Scientist: How does an antibody grip a surface that mixes acidic side chains, exposed backbone and hydrophobic patches, when burying any polar group costs it water?

Colleague: It has to supply polar partners while covering the nonpolar parts. Here the target is a HicB family antitoxin of a type II toxin-antitoxin system, from an unclassified Boseongicola. All structures and outcomes here are computed by a prediction model, not measured.

Scientist: The target sequence is MPDSFGYPAEITLDEDGRHVVTIPDFGWGATDGATLAEALAEARDLLRELIAGAMREARSLPDPSAPSGQQVLVVPPVQIALKAAFYEAFAGQACRGAASLASSASLRAKCGPC

The starting antibody Fv is VH: DVQLQESGPSLVKPSQTLSLTCSVTGDLIRISLWSWIRKFPGNRLEYMGYVGHKGRSSYNPSLKSRISITRDTSKNQYYLDLNSVTTEDTATYYCANYYAYYWGQGTLVTVSA VL: DIVLTQSPATLSVTPGNSVSLSCRASQSVNNSLHWYQQKSHESPRLLIKAASTLESGIPSRFSGSGSGTDFTLSINSVETEDFGMYFCQQSLSTLKTFGGGTKLEIK

Computed backbone of the complex, before any changes:
Amino acid sequence: MPDSFGYPAEITLDEDGRHVVTIPDFGWGATDGATLAEALAEARDLLRELIAGAMREARSLPDPSAPSGQQVLVVPPVQIALKAAFYEAFAGQACRGAASLASSASLRAKCGPC
Amino acid sequence: DVQLQESGPSLVKPSQTLSLTCSVTGDLIRISLWSWIRKFPGNRLEYMGYVGHKGRSSYNPSLKSRISITRDTSKNQYYLDLNSVTTEDTATYYCANYYAYYWGQGTLVTVSA
Amino acid sequence: DIVLTQSPATLSVTPGNSVSLSCRASQSVNNSLHWYQQKSHESPRLLIKAASTLESGIPSRFSGSGSGTDFTLSINSVETEDFGMYFCQQSLSTLKTFGGGTKLEIK
Repeated sequence: MPDSFGYPAEITLDEDGRHVVTIPDFGWGATDGATLAEALAEARDLLRELIAGAMREARSLPDPSAPSGQQVLVVPPVQIALKAAFYEAFAGQACRGAASLASSASLRAKCGPC
Repeated sequence: DVQLQESGPSLVKPSQTLSLTCSVTGDLIRISLWSWIRKFPGNRLEYMGYVGHKGRSSYNPSLKSRISITRDTSKNQYYLDLNSVTTEDTATYYCANYYAYYWGQGTLVTVSA
Repeated sequence: DIVLTQSPATLSVTPGNSVSLSCRASQSVNNSLHWYQQKSHESPRLLIKAASTLESGIPSRFSGSGSGTDFTLSINSVETEDFGMYFCQQSLSTLKTFGGGTKLEIK
């Protein structure tokens, strides 16, 4: 499966030794874990929820940044990545086709007035 | 649109517990980490701590002995309890997301006899 | 704690002129330095994230530069709506810290 929709994540230890994970390209959203392995698993689920939330609200997904420094690439589960690829293809076409926006209430709701 | 709104008393007596609520709308609190920040008279800002995934919290060491930050995902709210307050705790209290990119309106809490 | 020192404490400017505000960190924060504006009776408003990235909806007369320990917020052609407090904040550590602020006021 392609690795499309992977996003760089930052991992920082807090004072209690927990691993805090953030995904800066989304602008918010964060999770943590007691171990690095747990934190990365939670980050994968966090990314799934961020992508699903953006699609529910008919928002564009942010363009992934290239990983820099100590960042780790987090890739969402394959099912949500496939849904996101389909979502991006339809949202892009609906927004660019002014005549076709009026003919699709579902795409109009997801894209908003263009 | 994520929005945060503080609520709670504006006046608390010394030695009591200051308790505030942050109500979050526009997204679910269980998928992120959430902070409290306060601004003292004289414009000094202090990060107080956060509540995180599965309700685990981390605190500013200067407050650790008397602070509690908790959440209730069913109400989409999180809370600040600051015990044993003194007049030095008079400040405007803000809830904010972990990044501190989104802030509530702030609520002034005065600690006075 | 990572200490952020802002200078000057107060900056008086005639509208139309340009200004620069300084934030110096006690240790490197890489590019994890953010700038906020706070006007009277309002919440802090994010202007610049990650040293130089302008937040959506913020006028282009605002810009940020620097990395490591030395950071600058610049305002080209200050407008009357720009007067207020400006804070820097680091997020390299989970214990976030703020600068003491610079007050921008009319000359």

Numbering is sequential along each chain. What about heavy-chain Ser32Gly + light-chain Leu95Met?

Colleague: The serine rests on target Gly29; the leucine grazes target Glu15. The variant ranks level with the start. Glycine loosens one contact while methionine firms up the other.

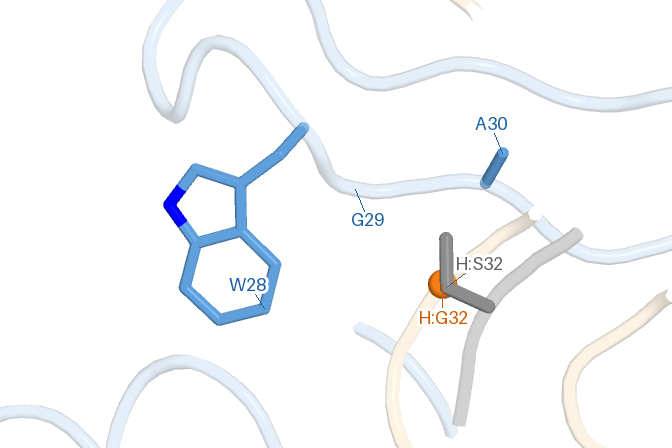
Heavy-chain Ser32Gly near target Trp28, Gly29 and Ala30, with old side chains gray, new ones orange and target residues blue. Throughout, dashed lines are the polar contacts of just the one model drawn; a bond that most other predictions lack is treated as absent in the text.

Scientist: And heavy-chain Ser32Asn + Tyr101Asp?

Colleague: These touch target Gly29 and Gly27, respectively. The ranking holds steady. Asparagine keeps its contact and aspartate finds none, suggesting that the tyrosine contributes little.

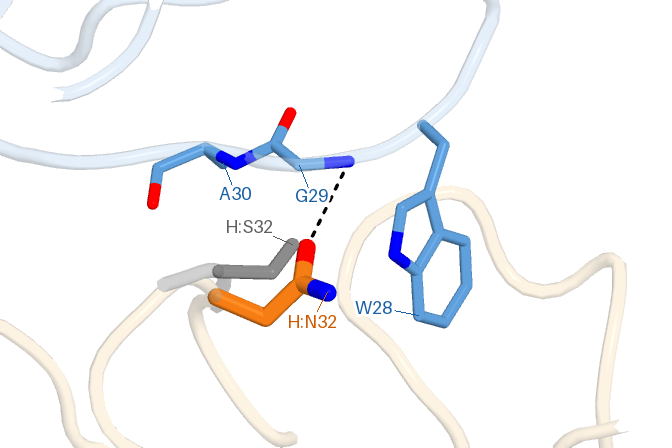
Heavy-chain Ser32Asn with target Trp28, Gly29 and Ala30.

Scientist: What does heavy-chain Ile31Leu do?

Colleague: This CDR-H1 isoleucine lies against target Glu49. The change is predicted to strengthen binding and becomes the baseline. Leucine also reaches target Trp28 and Leu46, and its backbone hydrogen-bonds to that of target Ala30. Moving the branch point outward may ease the fit here.

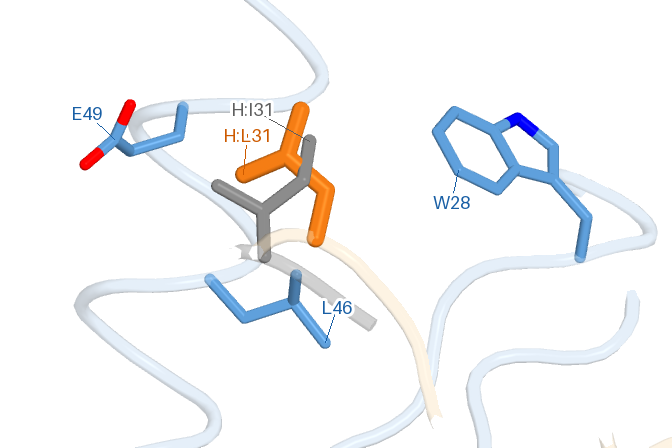
Heavy-chain Ile31Leu with target Trp28, Leu46 and Glu49.

Scientist: Then heavy-chain Leu31Asn + Ser32Thr?

Colleague: The leucine has those contacts, and the serine now hydrogen-bonds to target Trp28's backbone. This scores below the baseline. Threonine adds a bond to target Ala30, but asparagine only skims the patch. Lost hydrophobic packing is plausible, though neither change is isolated.

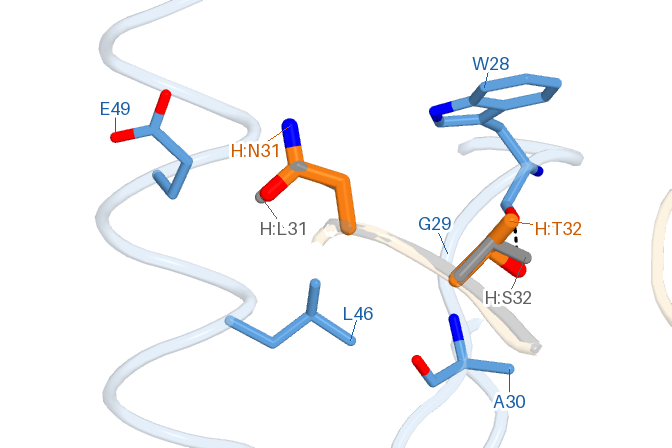
Heavy-chain Leu31Asn + Ser32Thr with target Trp28, Ala30, Leu46 and Glu49.

Scientist: How about heavy-chain Leu33Phe + Tyr99Gln?

Colleague: The leucine covers target Val20, Ala30 and Thr31. The CDR-H3 tyrosine spreads from target Thr22 to Gly29, with hydrogen bonds to the backbone. The pair ranks better and is carried forward. Phenylalanine extends to target Asp32, which heavy-chain His53 and Arg56 also engage, while glutamine touches less than tyrosine did. The ring may cover the strands more fully, but the credit cannot be divided.

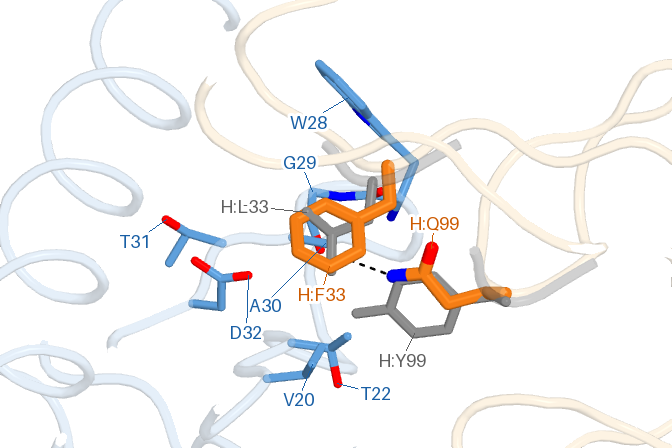
Heavy-chain Leu33Phe + Tyr99Gln with target Val20, Thr22, Trp28, Ala30, Thr31 and Asp32.

Scientist: Suppose we take heavy-chain Leu31Ile + Tyr102Leu?

Colleague: Both old residues contact target Trp28. Predicted binding is about unchanged. Both replacements retain that contact, and isoleucine now makes the backbone bond to target Ala30 too, so leucine's earlier advantage may depend on its surroundings.

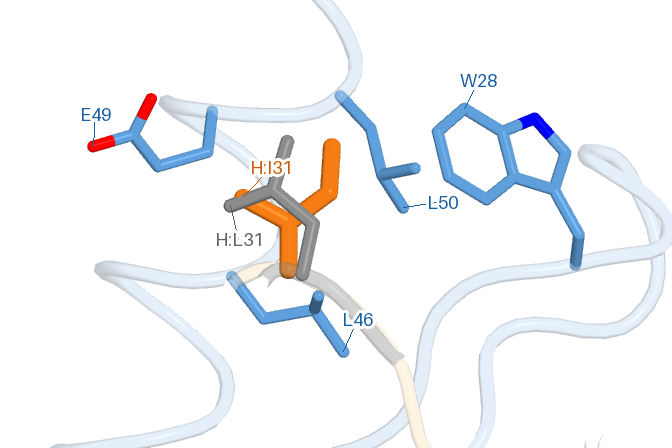
Heavy-chain Leu31Ile with target Trp28, Leu46, Glu49 and Leu50.

Scientist: And heavy-chain Gly26Glu + Leu31Phe?

Colleague: The glycine brushes target Arg59; the leucine meets target Trp28 and Glu49. The variant scores alongside the baseline. Glutamate finds no lasting partner. Phenylalanine keeps the backbone bond but exchanges target Trp28 for Thr31, Asp45 and Leu46, apparently an even trade.

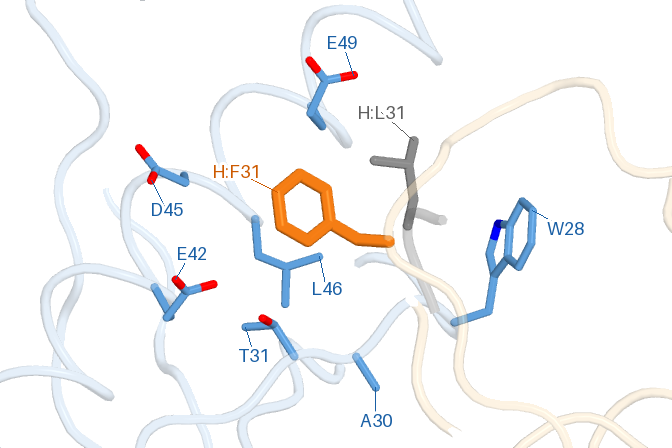
Heavy-chain Leu31Phe with target Trp28, Thr31, Asp45, Leu46 and Glu49.

Scientist: What happens with heavy-chain Arg56Tyr?

Colleague: This CDR-H2 arginine forms a salt bridge with target Asp32, though it sits against the like-charged target Arg18. The change is predicted to weaken binding. Tyrosine hydrogen-bonds to target Asp16, but that probably cannot replace a positive charge among so many acids.

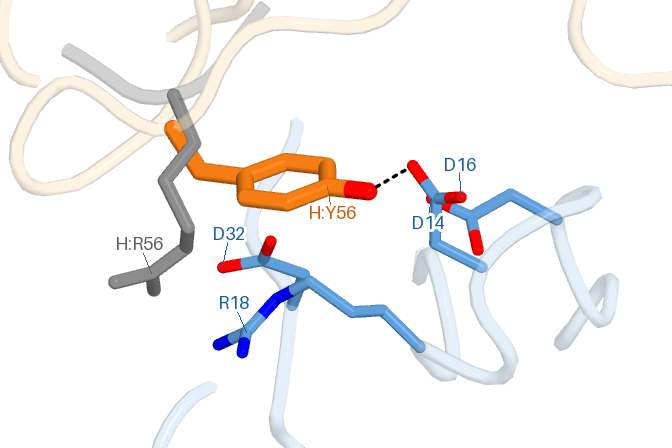
Heavy-chain Arg56Tyr with target Asp14, Asp16, Arg18 and Asp32.

Scientist: Heavy-chain Ser32Met?

Colleague: The serine touches target Trp28 and Gly29 and bonds to the tryptophan's backbone. The variant ranks about the same. Methionine keeps only the tryptophan packing, so that hydrogen bond seems dispensable.

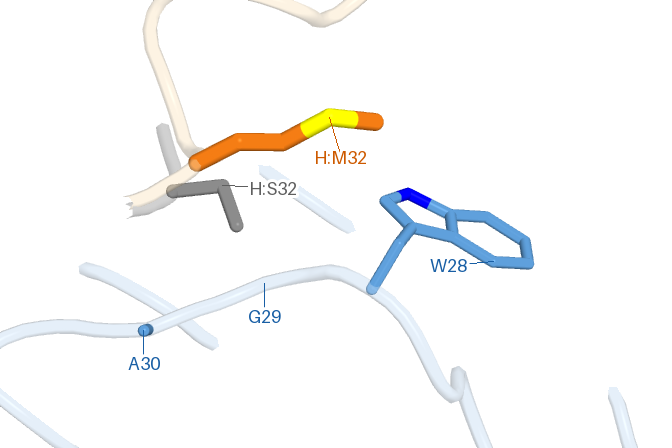
Heavy-chain Ser32Met with target Trp28, Gly29 and Ala30.

Scientist: What of heavy-chain Phe33Gly + light-chain Leu95Ser?

Colleague: The ring covers target Val20 and Ala30 through Asp32, whereas the leucine hardly reaches target Glu15. The result ranks far worse. Serine gains a hydrogen bond to that glutamate, but glycine leaves the strands almost bare. The missing ring is the likelier cause, although both changed together.

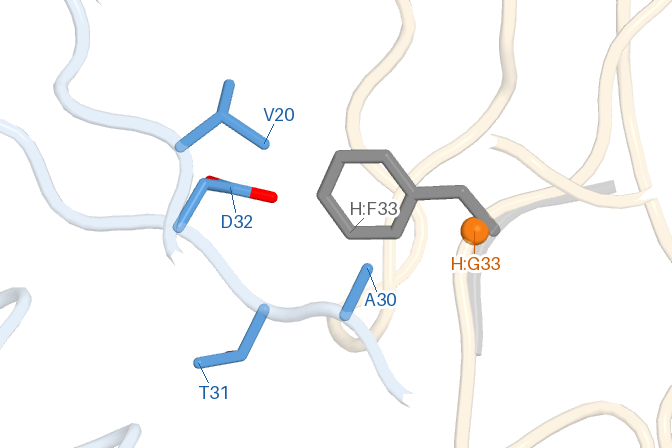
Heavy-chain Phe33Gly with target Val20, Ala30, Thr31 and Asp32.

Scientist: And heavy-chain Arg56Lys + Tyr101Gln?

Colleague: The arginine lies between target Asp32 and Arg18, and the tyrosine on target Gly27. This scores above the baseline and replaces it. Glutamine preserves its contact, while lysine forms salt bridges with target Asp14 and Asp16. Better placement of the charge could help, but the pair leaves that unproven.

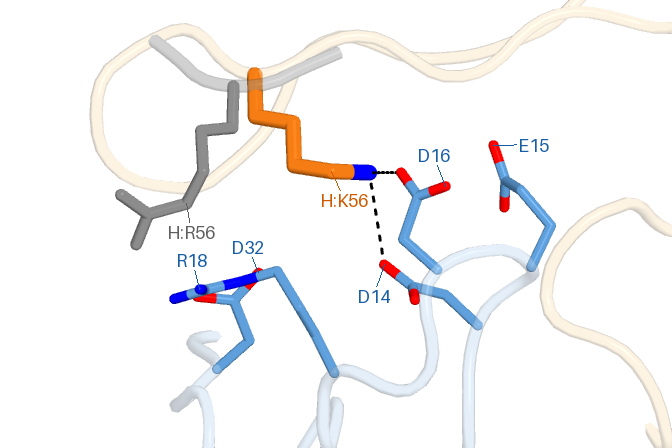
Heavy-chain Arg56Lys with target Asp14, Glu15, Asp16, Arg18 and Asp32.

Scientist: How does heavy-chain Leu28Ser + Ser32Asp fare?

Colleague: The leucine grazes target Trp28. The serine rests on that residue and bonds to target Gly29's backbone. Stronger binding is predicted, so both changes stay. The new serine remains marginal, while aspartate hydrogen-bonds to the backbone of both target Gly29 and Ala30, and heavy-chain Lys56 gains target Glu15. Firmer anchoring may explain it, or shedding a little-used hydrophobic side chain.

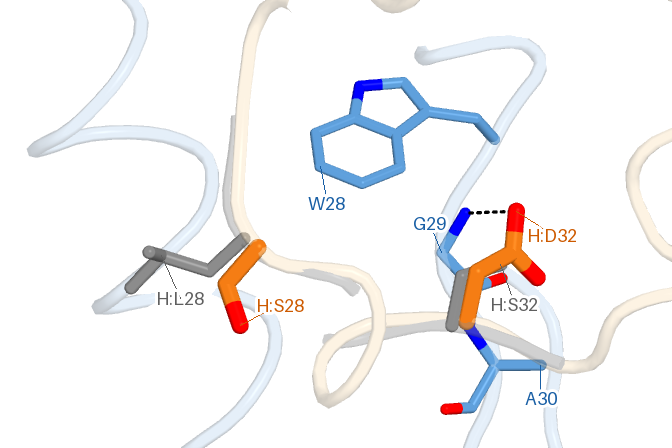
Heavy-chain Leu28Ser + Ser32Asp with target Trp28, Gly29 and Ala30.

Scientist: What about light-chain Ser91Ile?

Colleague: This CDR-L3 serine scarcely meets target Thr12. The ranking hardly moves. Isoleucine makes no steady contact, so the position appears peripheral.

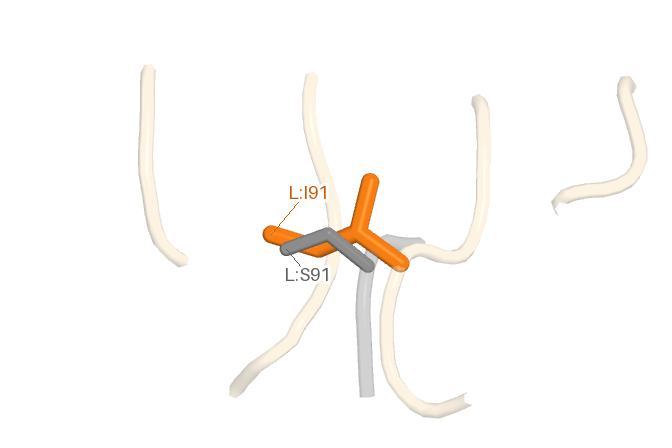
Light-chain Ser91Ile, with no target residue close enough to draw.

Scientist: And heavy-chain Leu31Tyr?

Colleague: The leucine sits against target Trp28, Leu46 and Glu49. Tyrosine scores about even with it. Those contacts and the backbone bond survive, although heavy-chain Arg30 loses its salt bridge to target Glu49. There seems to be room for a ring, without a net benefit.

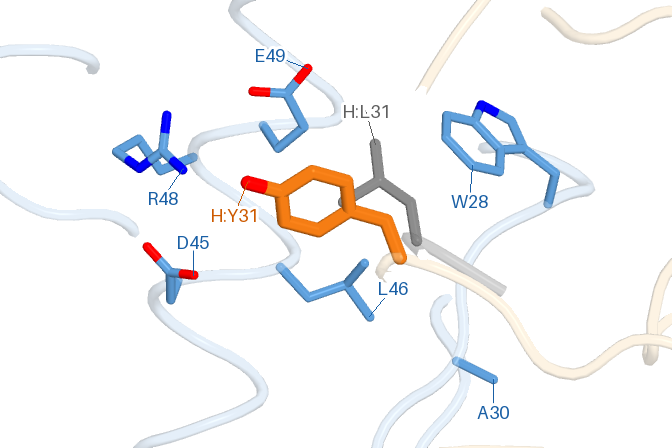
Heavy-chain Leu31Tyr with target Trp28, Ala30, Leu46 and Glu49.

Scientist: Then heavy-chain Asp32Thr + Gln99Met?

Colleague: The aspartate bonds to the target backbone at Gly29 and Ala30; the glutamine touches target Thr22 and Gly27. Binding is predicted to weaken greatly. Threonine loses those bonds, methionine nearly disengages, and heavy-chain His53 releases target Asp32. Since heavy-chain position 32 tolerated several replacements earlier, the combined losses may matter more than its bonds alone.

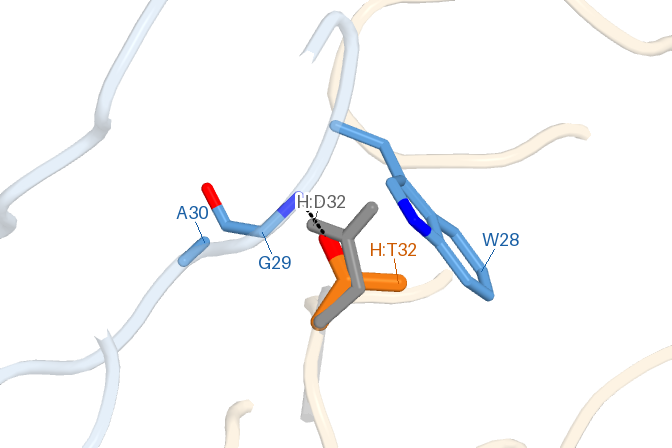
Heavy-chain Asp32Thr with target Trp28, Gly29 and Ala30.

Scientist: Heavy-chain Tyr102Asp?

Colleague: The tyrosine leans on target Trp28. The variant ranks on a par with the baseline. Aspartate drops the contact, perhaps harmlessly because other heavy-chain residues still surround the tryptophan.

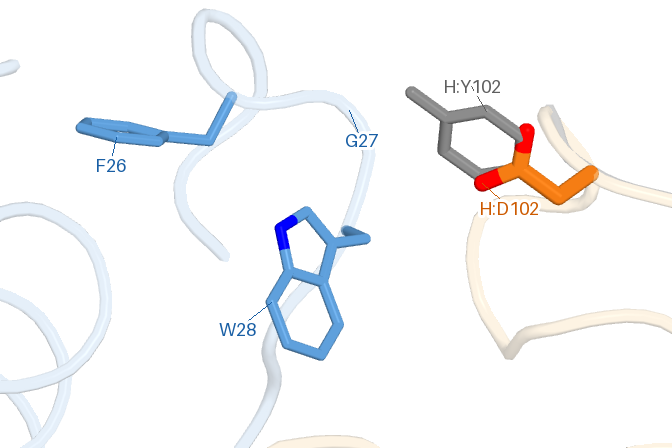
Heavy-chain Tyr102Asp with target Phe26, Gly27 and Trp28.

Scientist: How about heavy-chain Asn97His?

Colleague: This CDR-H3 asparagine hydrogen-bonds to target Gly27's backbone. Histidine ranks worse. It keeps the bond and adds contact with target Trp28, yet heavy-chain His53 loses its bond to target Asp32, and heavy-chain Lys56 its bridge to target Glu15. The bulkier ring may shift the antibody's seating.

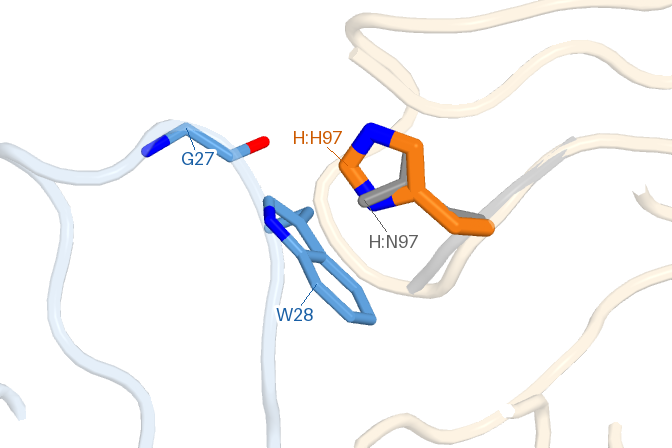
Heavy-chain Asn97His with target Gly27 and Trp28.

Scientist: And heavy-chain Lys56Arg?

Colleague: The lysine bridges target Asp14, Glu15 and Asp16. The variant scores much like the baseline, which stays. Arginine loses those bridges and lies near target Arg18, so the contacts don't explain the tie. It cautions against crediting lysine alone for the earlier gain.

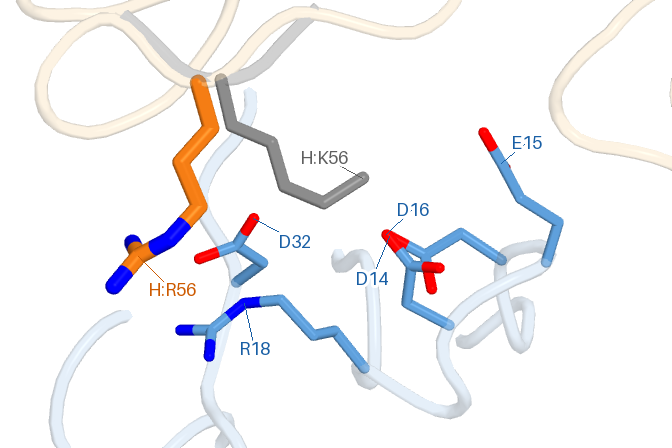
Heavy-chain Lys56Arg with target Asp14, Glu15, Asp16, Arg18 and Asp32.

Scientist: Which design comes out best overall?

Colleague: The one with heavy-chain Leu28Ser + Ile31Leu + Ser32Asp + Leu33Phe + Arg56Lys + Tyr99Gln + Tyr101Gln. It ranks far better than the start, with a confidently predicted interface. Its sequence is VH: DVQLQESGPSLVKPSQTLSLTCSVTGDSIRLDFWSWIRKFPGNRLEYMGYVGHKGKSSYNPSLKSRISITRDTSKNQYYLDLNSVTTEDTATYYCANYQAQYWGQGTLVTVSA VL: DIVLTQSPATLSVTPGNSVSLSCRASQSVNNSLHWYQQKSHESPRLLIKAASTLESGIPSRFSGSGSGTDFTLSINSVETEDFGMYFCQQSLSTLKTFGGGTKLEIK

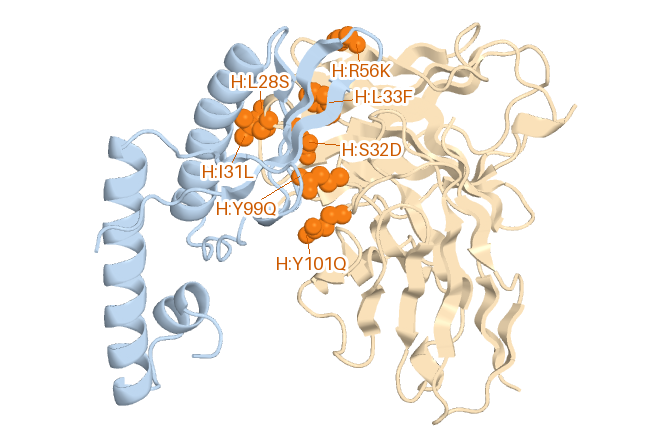
The final complex, with the target pale blue, the binder pale orange and side chains that differ from the start as orange spheres.

Scientist: So what does this target want from a binder?

Colleague: The predictions favor an interface carried mainly by the heavy chain. Position 31 suits leucine or another sizeable hydrophobic residue against target Trp28, Leu46 and Glu49, and position 33 suits phenylalanine over target Val20 and Ala30. Aspartate at 32, asparagine at 97 and glutamine at 99 fit along the target's exposed backbone and neighboring strand. Position 56 favors a positive charge, lysine or arginine, beside the target's acids. Heavy-chain 102 and light-chain 91 look permissive.

The predictions argue against heavy-chain tyrosine at 56 or histidine at 97 and, from paired changes only, against asparagine at 31, glycine at 33, threonine at 32 and methionine at 99.